# Side-chain chemistry of a minibinder against nucleoid-associated protein GXZ35_07070

This site posed a problem of mixed chemistry: a binder had to cover greasy methionines and leucines while accommodating the glutamines and charged groups among them. The target was nucleoid-associated protein GXZ35_07070 from the Terrabacteria group, and the binder was a helical miniprotein of 87 residues. All structures and binding outcomes here were predicted by a model, not measured.

Target sequence: MNQSLMKKIKQMQQEMLETQQEIEQTEFTESAGGVVTVTINGMKHLLRVEIDGNFTIEGPEDVEMLGDMIVAACNQAYRQVEKLTEEKMSKYQALLGGMGSLF

Starting binder: SERRRARRAEELRELAREIEARARRLMAEFEAAGDTERLLQVTAIYYSAKFFRGVVNELQAAGMLADEILDFLESILRELMRQVMQY

Predicted complex (target, then binder):
Amino acid sequence: MNQSLMKKIKQMQQEMLETQQEIEQTEFTESAGGVVTVTINGMKHLLRVEIDGNFTIEGPEDVEMLGDMIVAACNQAYRQVEKLTEEKMSKYQALLGGMGSLF
Amino acid sequence: SERRRARRAEELRELAREIEARARRLMAEFEAAGDTERLLQVTAIYYSAKFFRGVVNELQAAGMLADEILDFLESILRELMRQVMQY
């Protein structure tokens, strides 16, 4: 009984780590203002910033707006990382909370 | 006794928290250095320690803190400590 529980615990830990690694390698793409598209990974590393080729800079306000759009798109992508992490990891919390029923 | 096993459980949670703290400091260091390989390694240690701290909590809540289970969890946490200390 205890050996079976210990094996299940180690298996859950291994699966959780594999799931975390999958999230870290997942790419999240978000856009702002119809102009800026950013891609990050689940480690929150910024991978790409893409700007619509039709966007024109006519003065310093346009430069500032572009920066604000990049920030907004990045923040949206960060929220998606957190959302996916919660969605994928909630099952391990449920499994832990049900450990008494495993035996 | 149940009081002794509860004391062991608290000691294991303290050990897990120490591992987590050390791993988090290393994560910050390796992230700043751009060392992705070591960052991933210490991040795995961090999540493992956090996971086993949760296991201690849930087994205690379920009344399942047997000495064999505590020995198993202790051996895992001591190995995680050994690993994080090598960085």

Each round made substitutions in the parent, the best binder up to that point.

## Round 1: Phe51Asn, Glu58Lys, Glu68Asp

On binder helix 2, Phe51 lay against target Ile9, Met12, Gln13, Met16 and Leu96, and Glu58 against Leu96 and Gly97. Glu68, on helix 3, hydrogen-bonded to target Asn2 and touched Met6. After these substitutions, the binder was predicted to hold on far more loosely than the parent. No reliable pose emerged. Removing the ring from a largely nonpolar patch was a plausible cause, though not an isolated one.

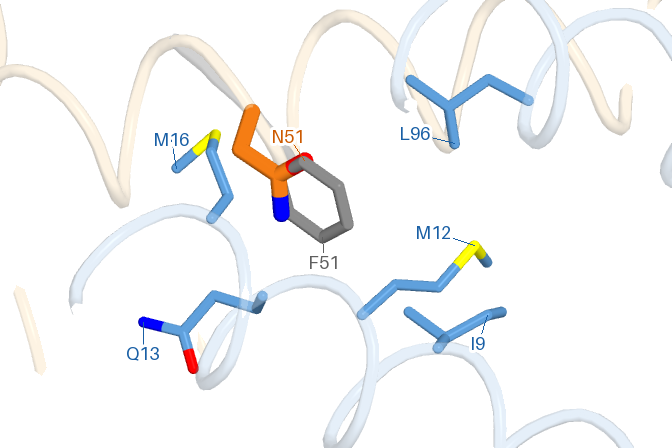
Phe51Asn laid onto the parent's pose near target Ile9, Met12 and Met16, with the old side chain gray, the new one orange and target residues blue. Each close-up shows one of several predicted models, with close polar atoms joined by dashes; the text goes by what most predictions agree on, which may be fewer bonds.

## Round 2: Phe52His, Glu68Asp, Ile76Glu

Phe52, on helix 2, touched target Ile9 and Gln13, and Glu68 met Asn2 and Met6. Ile76, on helix 3, had no consistent partner. Predicted affinity improved, and this variant became the parent. His52 kept only Gln13, Asp68 kept both partners, and Glu76 formed a salt bridge with target Lys10. The charge pair may have helped, but its share could not be separated.

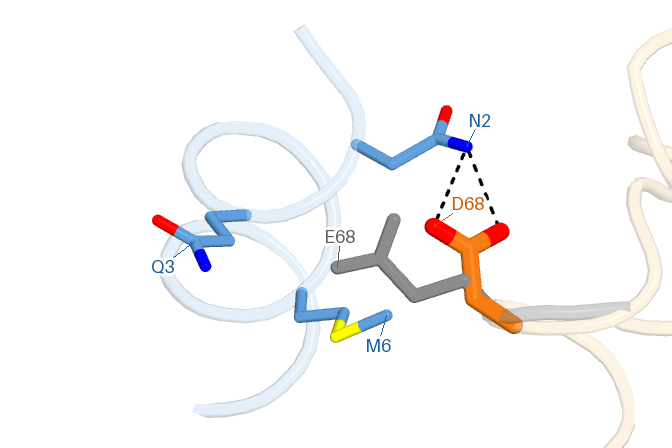
Glu68Asp beside target Asn2, Gln3 and Met6.

## Round 3: Leu59Trp

Leu59, on helix 2, rested on target Leu5 and Met99. The computed outcome was essentially no change, so the parent stayed. Tryptophan also reached target Ile9, a gain perhaps offset by packing lost elsewhere.

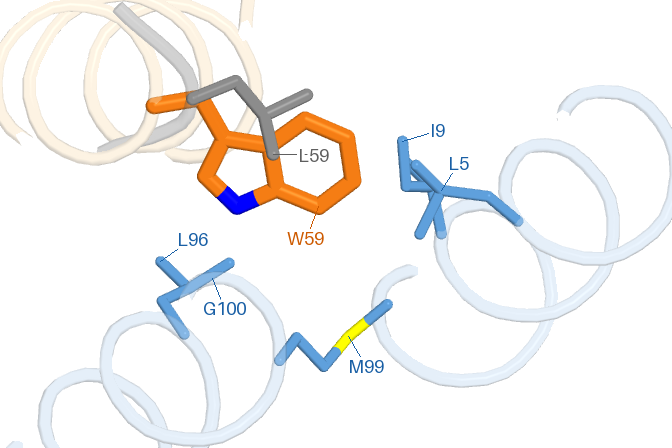
Leu59Trp with target Leu5, Ile9 and Met99.

## Round 4: Glu58Leu, Met64Gln, Glu76Tyr

Glu58 touched target Leu96 and Gly97, the binder's loop residue Met64 touched Gly100, and Glu76 paired with Lys10. The modelled variant was a far weaker binder, with no dependable placement. Two acids had become more hydrophobic residues, but no single cause could be assigned.

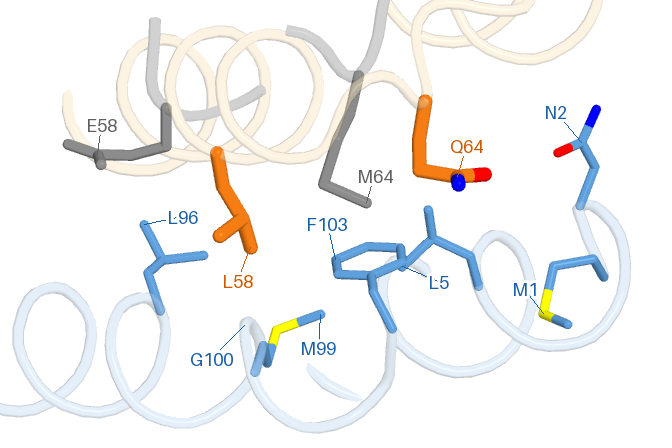
Glu58Leu and Met64Gln near target Leu96, Met99 and Gly100.

## Round 5: Ala44Arg, Ile69Arg, Phe72Pro

Ala44, on helix 2, grazed target Leu17 and Gln20. On helix 3, Ile69 covered target Asn2, Leu5 and Met6, and Phe72 covered Met6, Ile9 and Lys10. Predicted recognition was far poorer than in the parent, and the pose was uncertain. Proline could have disrupted the helix, and either arginine could have forced charge against nonpolar surface.

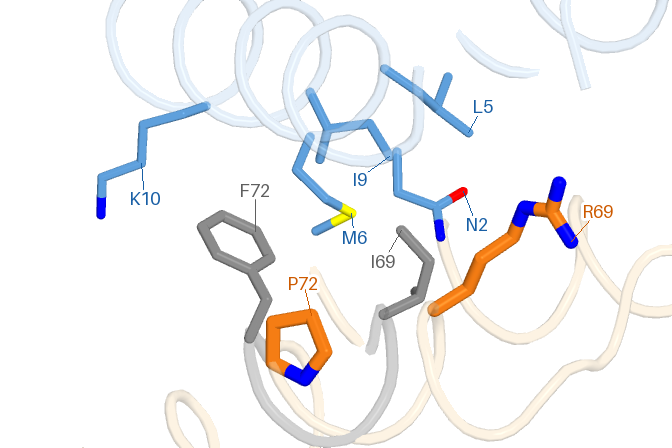
Ile69Arg and Phe72Pro near target Leu5, Met6 and Ile9.

## Round 6: Phe51Ala, His52Thr, Phe72Leu

All three original rings faced the target's first helix: Phe51 around Met12, His52 at Gln13 and Phe72 around Ile9. Without them, the binder was expected to grip far more loosely. It found no convincing pose, probably because too much packing surface went at once.

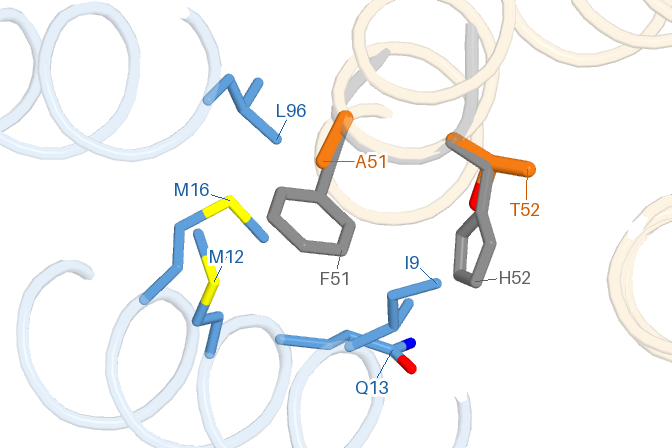
Phe51Ala and His52Thr laid onto the parent's pose near target Ile9, Met12 and Gln13.

## Round 7: Thr36Glu

Thr36, early in helix 2, touched the target's loop residues Met43 and His45. Predicted affinity was about the same, and the parent was kept. Glutamate made the same contacts, suggesting room for a longer, charged side chain.

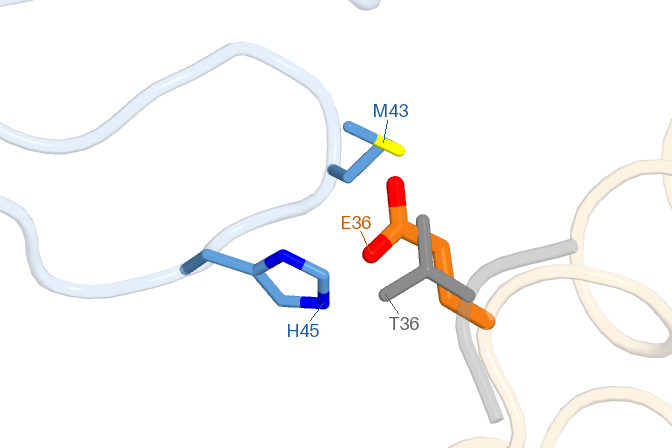
Thr36Glu beside target Met43 and His45.

## Round 8: Leu40Met, His52Phe, Glu58Lys

Along helix 2, Leu40 met target Glu24 and Met43, His52 met Gln13, and Glu58 met Leu96 and Gly97. The result was an improvement in predicted binding, and all three substitutions were carried forward. Met40 lay on target Gln25 and Met43, the restored Phe52 regained Ile9, and Lys58 leaned on Leu95. Binder Glu31 also gained a hydrogen bond to target His45, although some packing was lost elsewhere. The benefit could be credited only to the set.

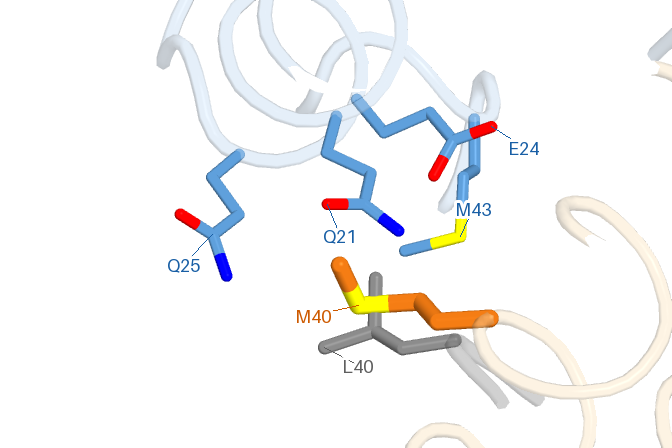
Leu40Met among target Glu24, Gln25 and Met43.

## Round 9: Phe52Leu

Phe52 spanned target Ile9 and Gln13. Modelled with the target, the leucine variant appeared to be a weaker binder. Leucine only brushed those residues, and binder Ser48 lost its hydrogen bond to Gln13. A flat ring probably supported this glutamine better than a branched chain did.

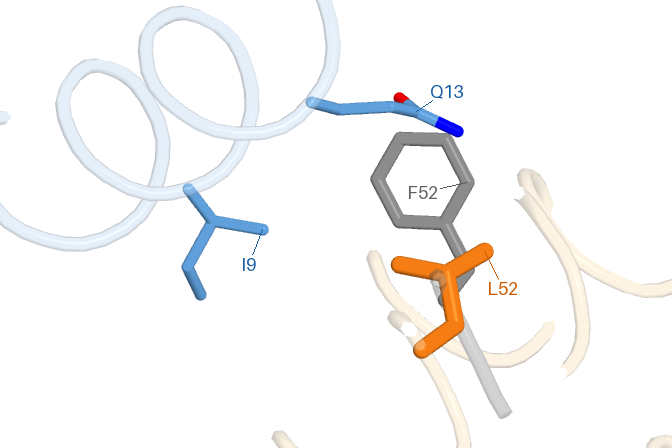
Phe52Leu opposite target Ile9 and Gln13.

## Round 10: Thr43Gln, Phe51Arg, Gly54Met

On helix 2, Thr43 touched target Phe103, Phe51 occupied the patch around Met12, now including Leu95, and Gly54 skimmed Leu95. Computed recognition was far poorer, leaving no trustworthy pose to inspect. Charge in the nonpolar patch was a likely culprit, though added bulk at the other positions may have contributed.

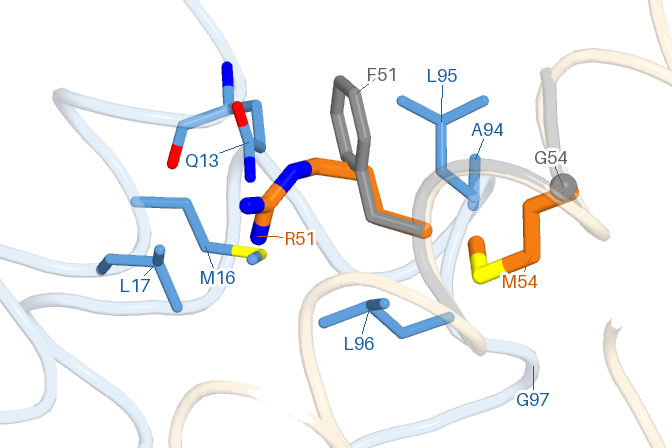
Phe51Arg and Gly54Met laid onto the parent's pose near target Gln13, Met16 and Leu95.

## Round 11: Leu39Pro, Tyr47Ala, Glu76Asp

On helix 2, Leu39 contacted target Met43 and Phe103, and Tyr47 contacted Gln20 and Leu102. Glu76 still paired with target Lys10. The variant was predicted to hold on about as tightly as the parent, which stayed. Pro39 and Ala47 made only glancing contacts, while Asp76 kept the salt bridge. Binder Met40 and Thr43 newly engaged target Glu24, possibly compensating.

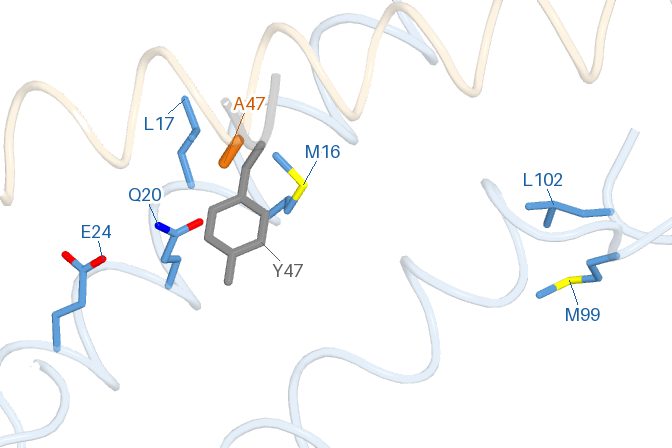
Tyr47Ala near target Met16, Leu17, Gln20 and Leu102.

## Round 12: Leu59Gln

In this parent, Leu59 touched only target Leu5. Predicted affinity was retained, and the substitution was not adopted. Glutamine hardly reached Leu5, so that contact probably contributed little.

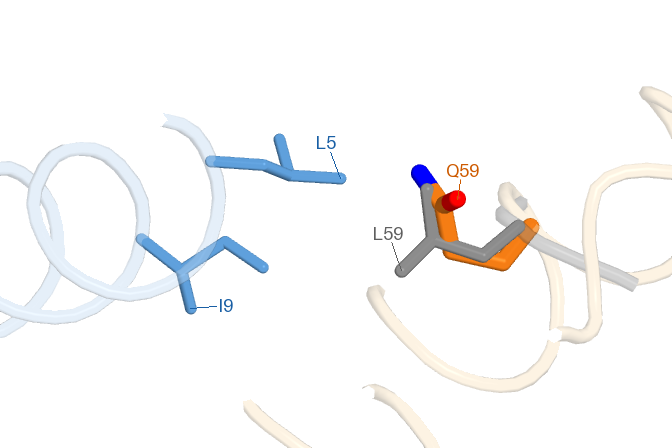
Leu59Gln beside target Leu5 and Ile9.

## Round 13: Tyr47Leu

Tyr47 sat against target Gln20 and Leu102. The computed outcome was a large improvement, making this variant the parent. Leucine kept both partners and added target Met99, while Arg24 on binder helix 1 gained hydrogen bonds to the backbone of target Ser101 and Leu102. A compact hydrophobic residue may have let the target's tail settle closer, while supplying packing that alanine could not.

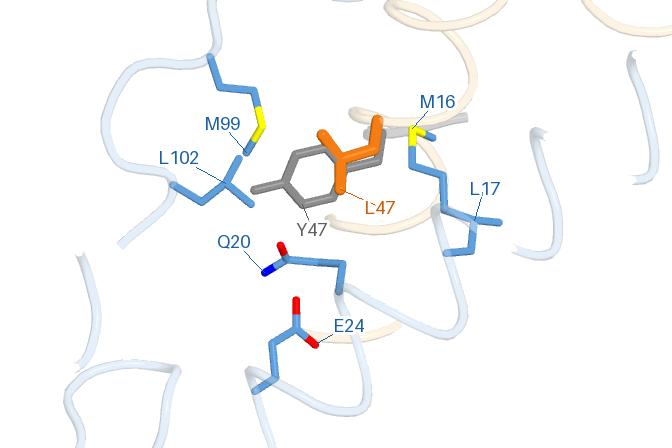
Tyr47Leu among target Gln20, Met99 and Leu102.

## Round 14: Phe52His, Phe72Tyr, Glu76Lys

Phe52 touched target Ile9 and Gln13, Phe72 touched Met6 and Ile9, and Glu76 paired with Lys10. The modelled variant seemed no different as a binder and was set aside. His52 kept Gln13, Tyr72 kept both partners, and Lys76 made no lasting contact. The salt bridge therefore looked dispensable in this combination.

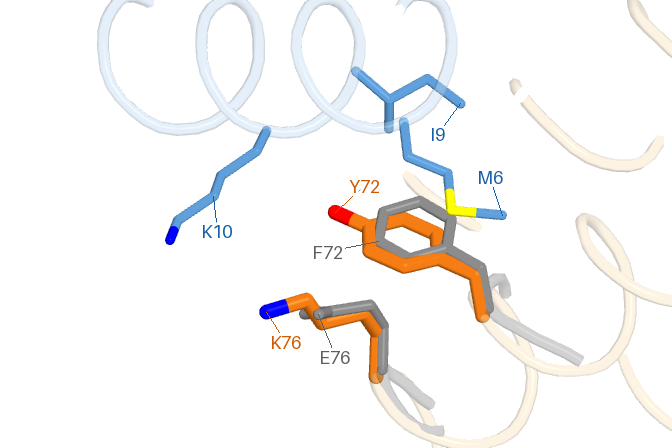
Phe72Tyr and Glu76Lys near target Met6, Ile9 and Lys10.

## Round 15: Thr43Lys

Binder Thr43 supported the target's last residue, Phe103. With lysine there, predicted recognition was poorer than in the parent. Lys43 formed a salt bridge with target Glu24, but Phe103 lost its contacts with binder positions 39 and 43, and binder Arg24 lost its backbone hydrogen bonds. The charge pair apparently did not repay the looser hold on the tail.

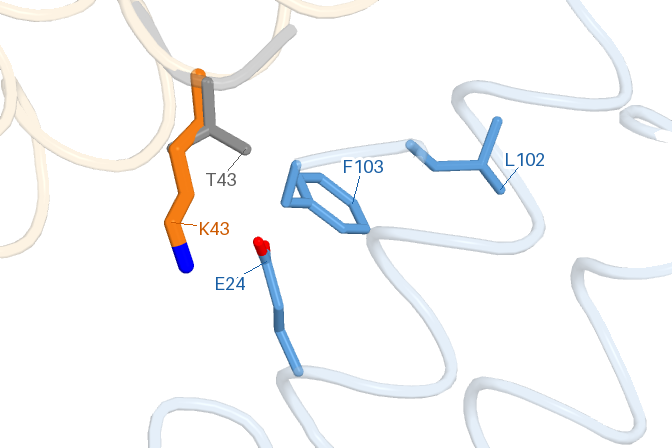
Thr43Lys with target Glu24, Leu102 and Phe103.

## Round 16: Lys50Met, Phe72Ile, Glu76Gln

Lys50, on helix 2, lay against target Leu96 and hydrogen-bonded to its backbone. Phe72 covered target Met6 and Ile9, and Glu76 paired with Lys10. Afterwards, the binder was expected to hold on about as tightly, so the parent stayed. Met50 touched target Leu96 and Met99, Ile72 kept only Met6, and Gln76 still touched Lys10. New nonpolar contacts, including binder Leu73 on target Met6, may have balanced the losses.

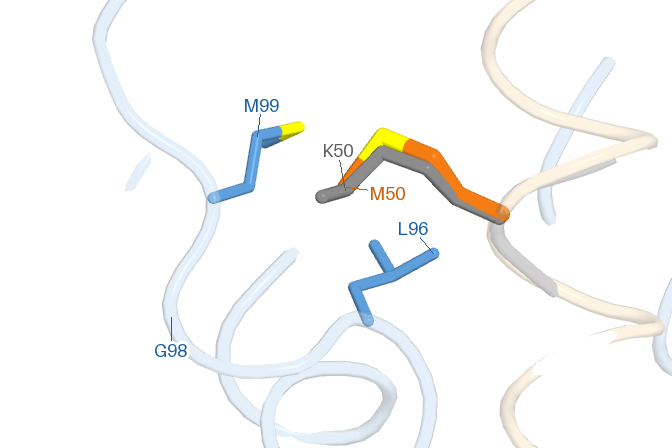
Lys50Met beside target Leu96, Gly98 and Met99.

## What this target wants from a binder

The best design came from round 13 and was predicted to bind far better than the start. It carried Leu40Met, Tyr47Leu, Glu58Lys, Glu68Asp and Ile76Glu.

Final binder: SERRRARRAEELRELAREIEARARRLMAEFEAAGDTERLMQVTAIYLSAKFFRGVVNKLQAAGMLADDILDFLESELRELMRQVMQY

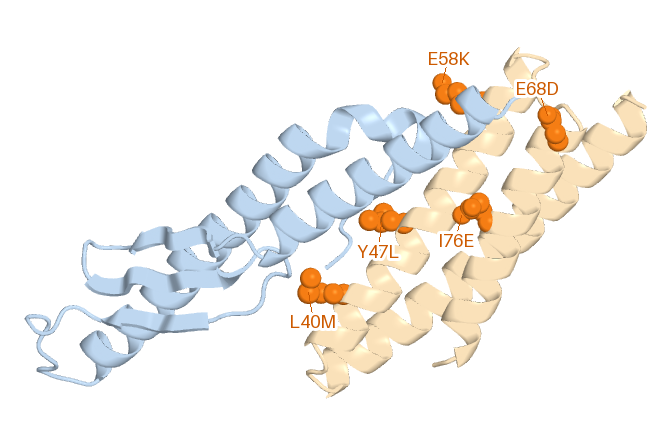
The final complex, with the target pale blue, the binder pale orange and side chains that differ from the start as orange spheres.

The predictions favored rings against the target's first helix: phenylalanine at binder position 51, and phenylalanine or histidine at 52, with binder Ser48 hydrogen-bonding to target Gln13. Binder Ile69 and Phe72 extended the packing over target Met6, though position 72 accepted tyrosine or isoleucine alongside other changes. At the target's tail, they favored leucine at binder position 47, the only gain traced to a single substitution, with threonine at 43 and binder Arg24 able to reach the backbone. Binder positions 36 and 59 were tolerant, and an acid at 76 appeared optional.

The predictions argued against leucine at 52 and lysine at 43. Every variant lacking Phe51 was predicted to bind far worse, as was the one combining interface arginines with a proline in helix 3, although each carried several substitutions. Overall, they favored well-fitted packing and a hold on the target's tail over added salt bridges.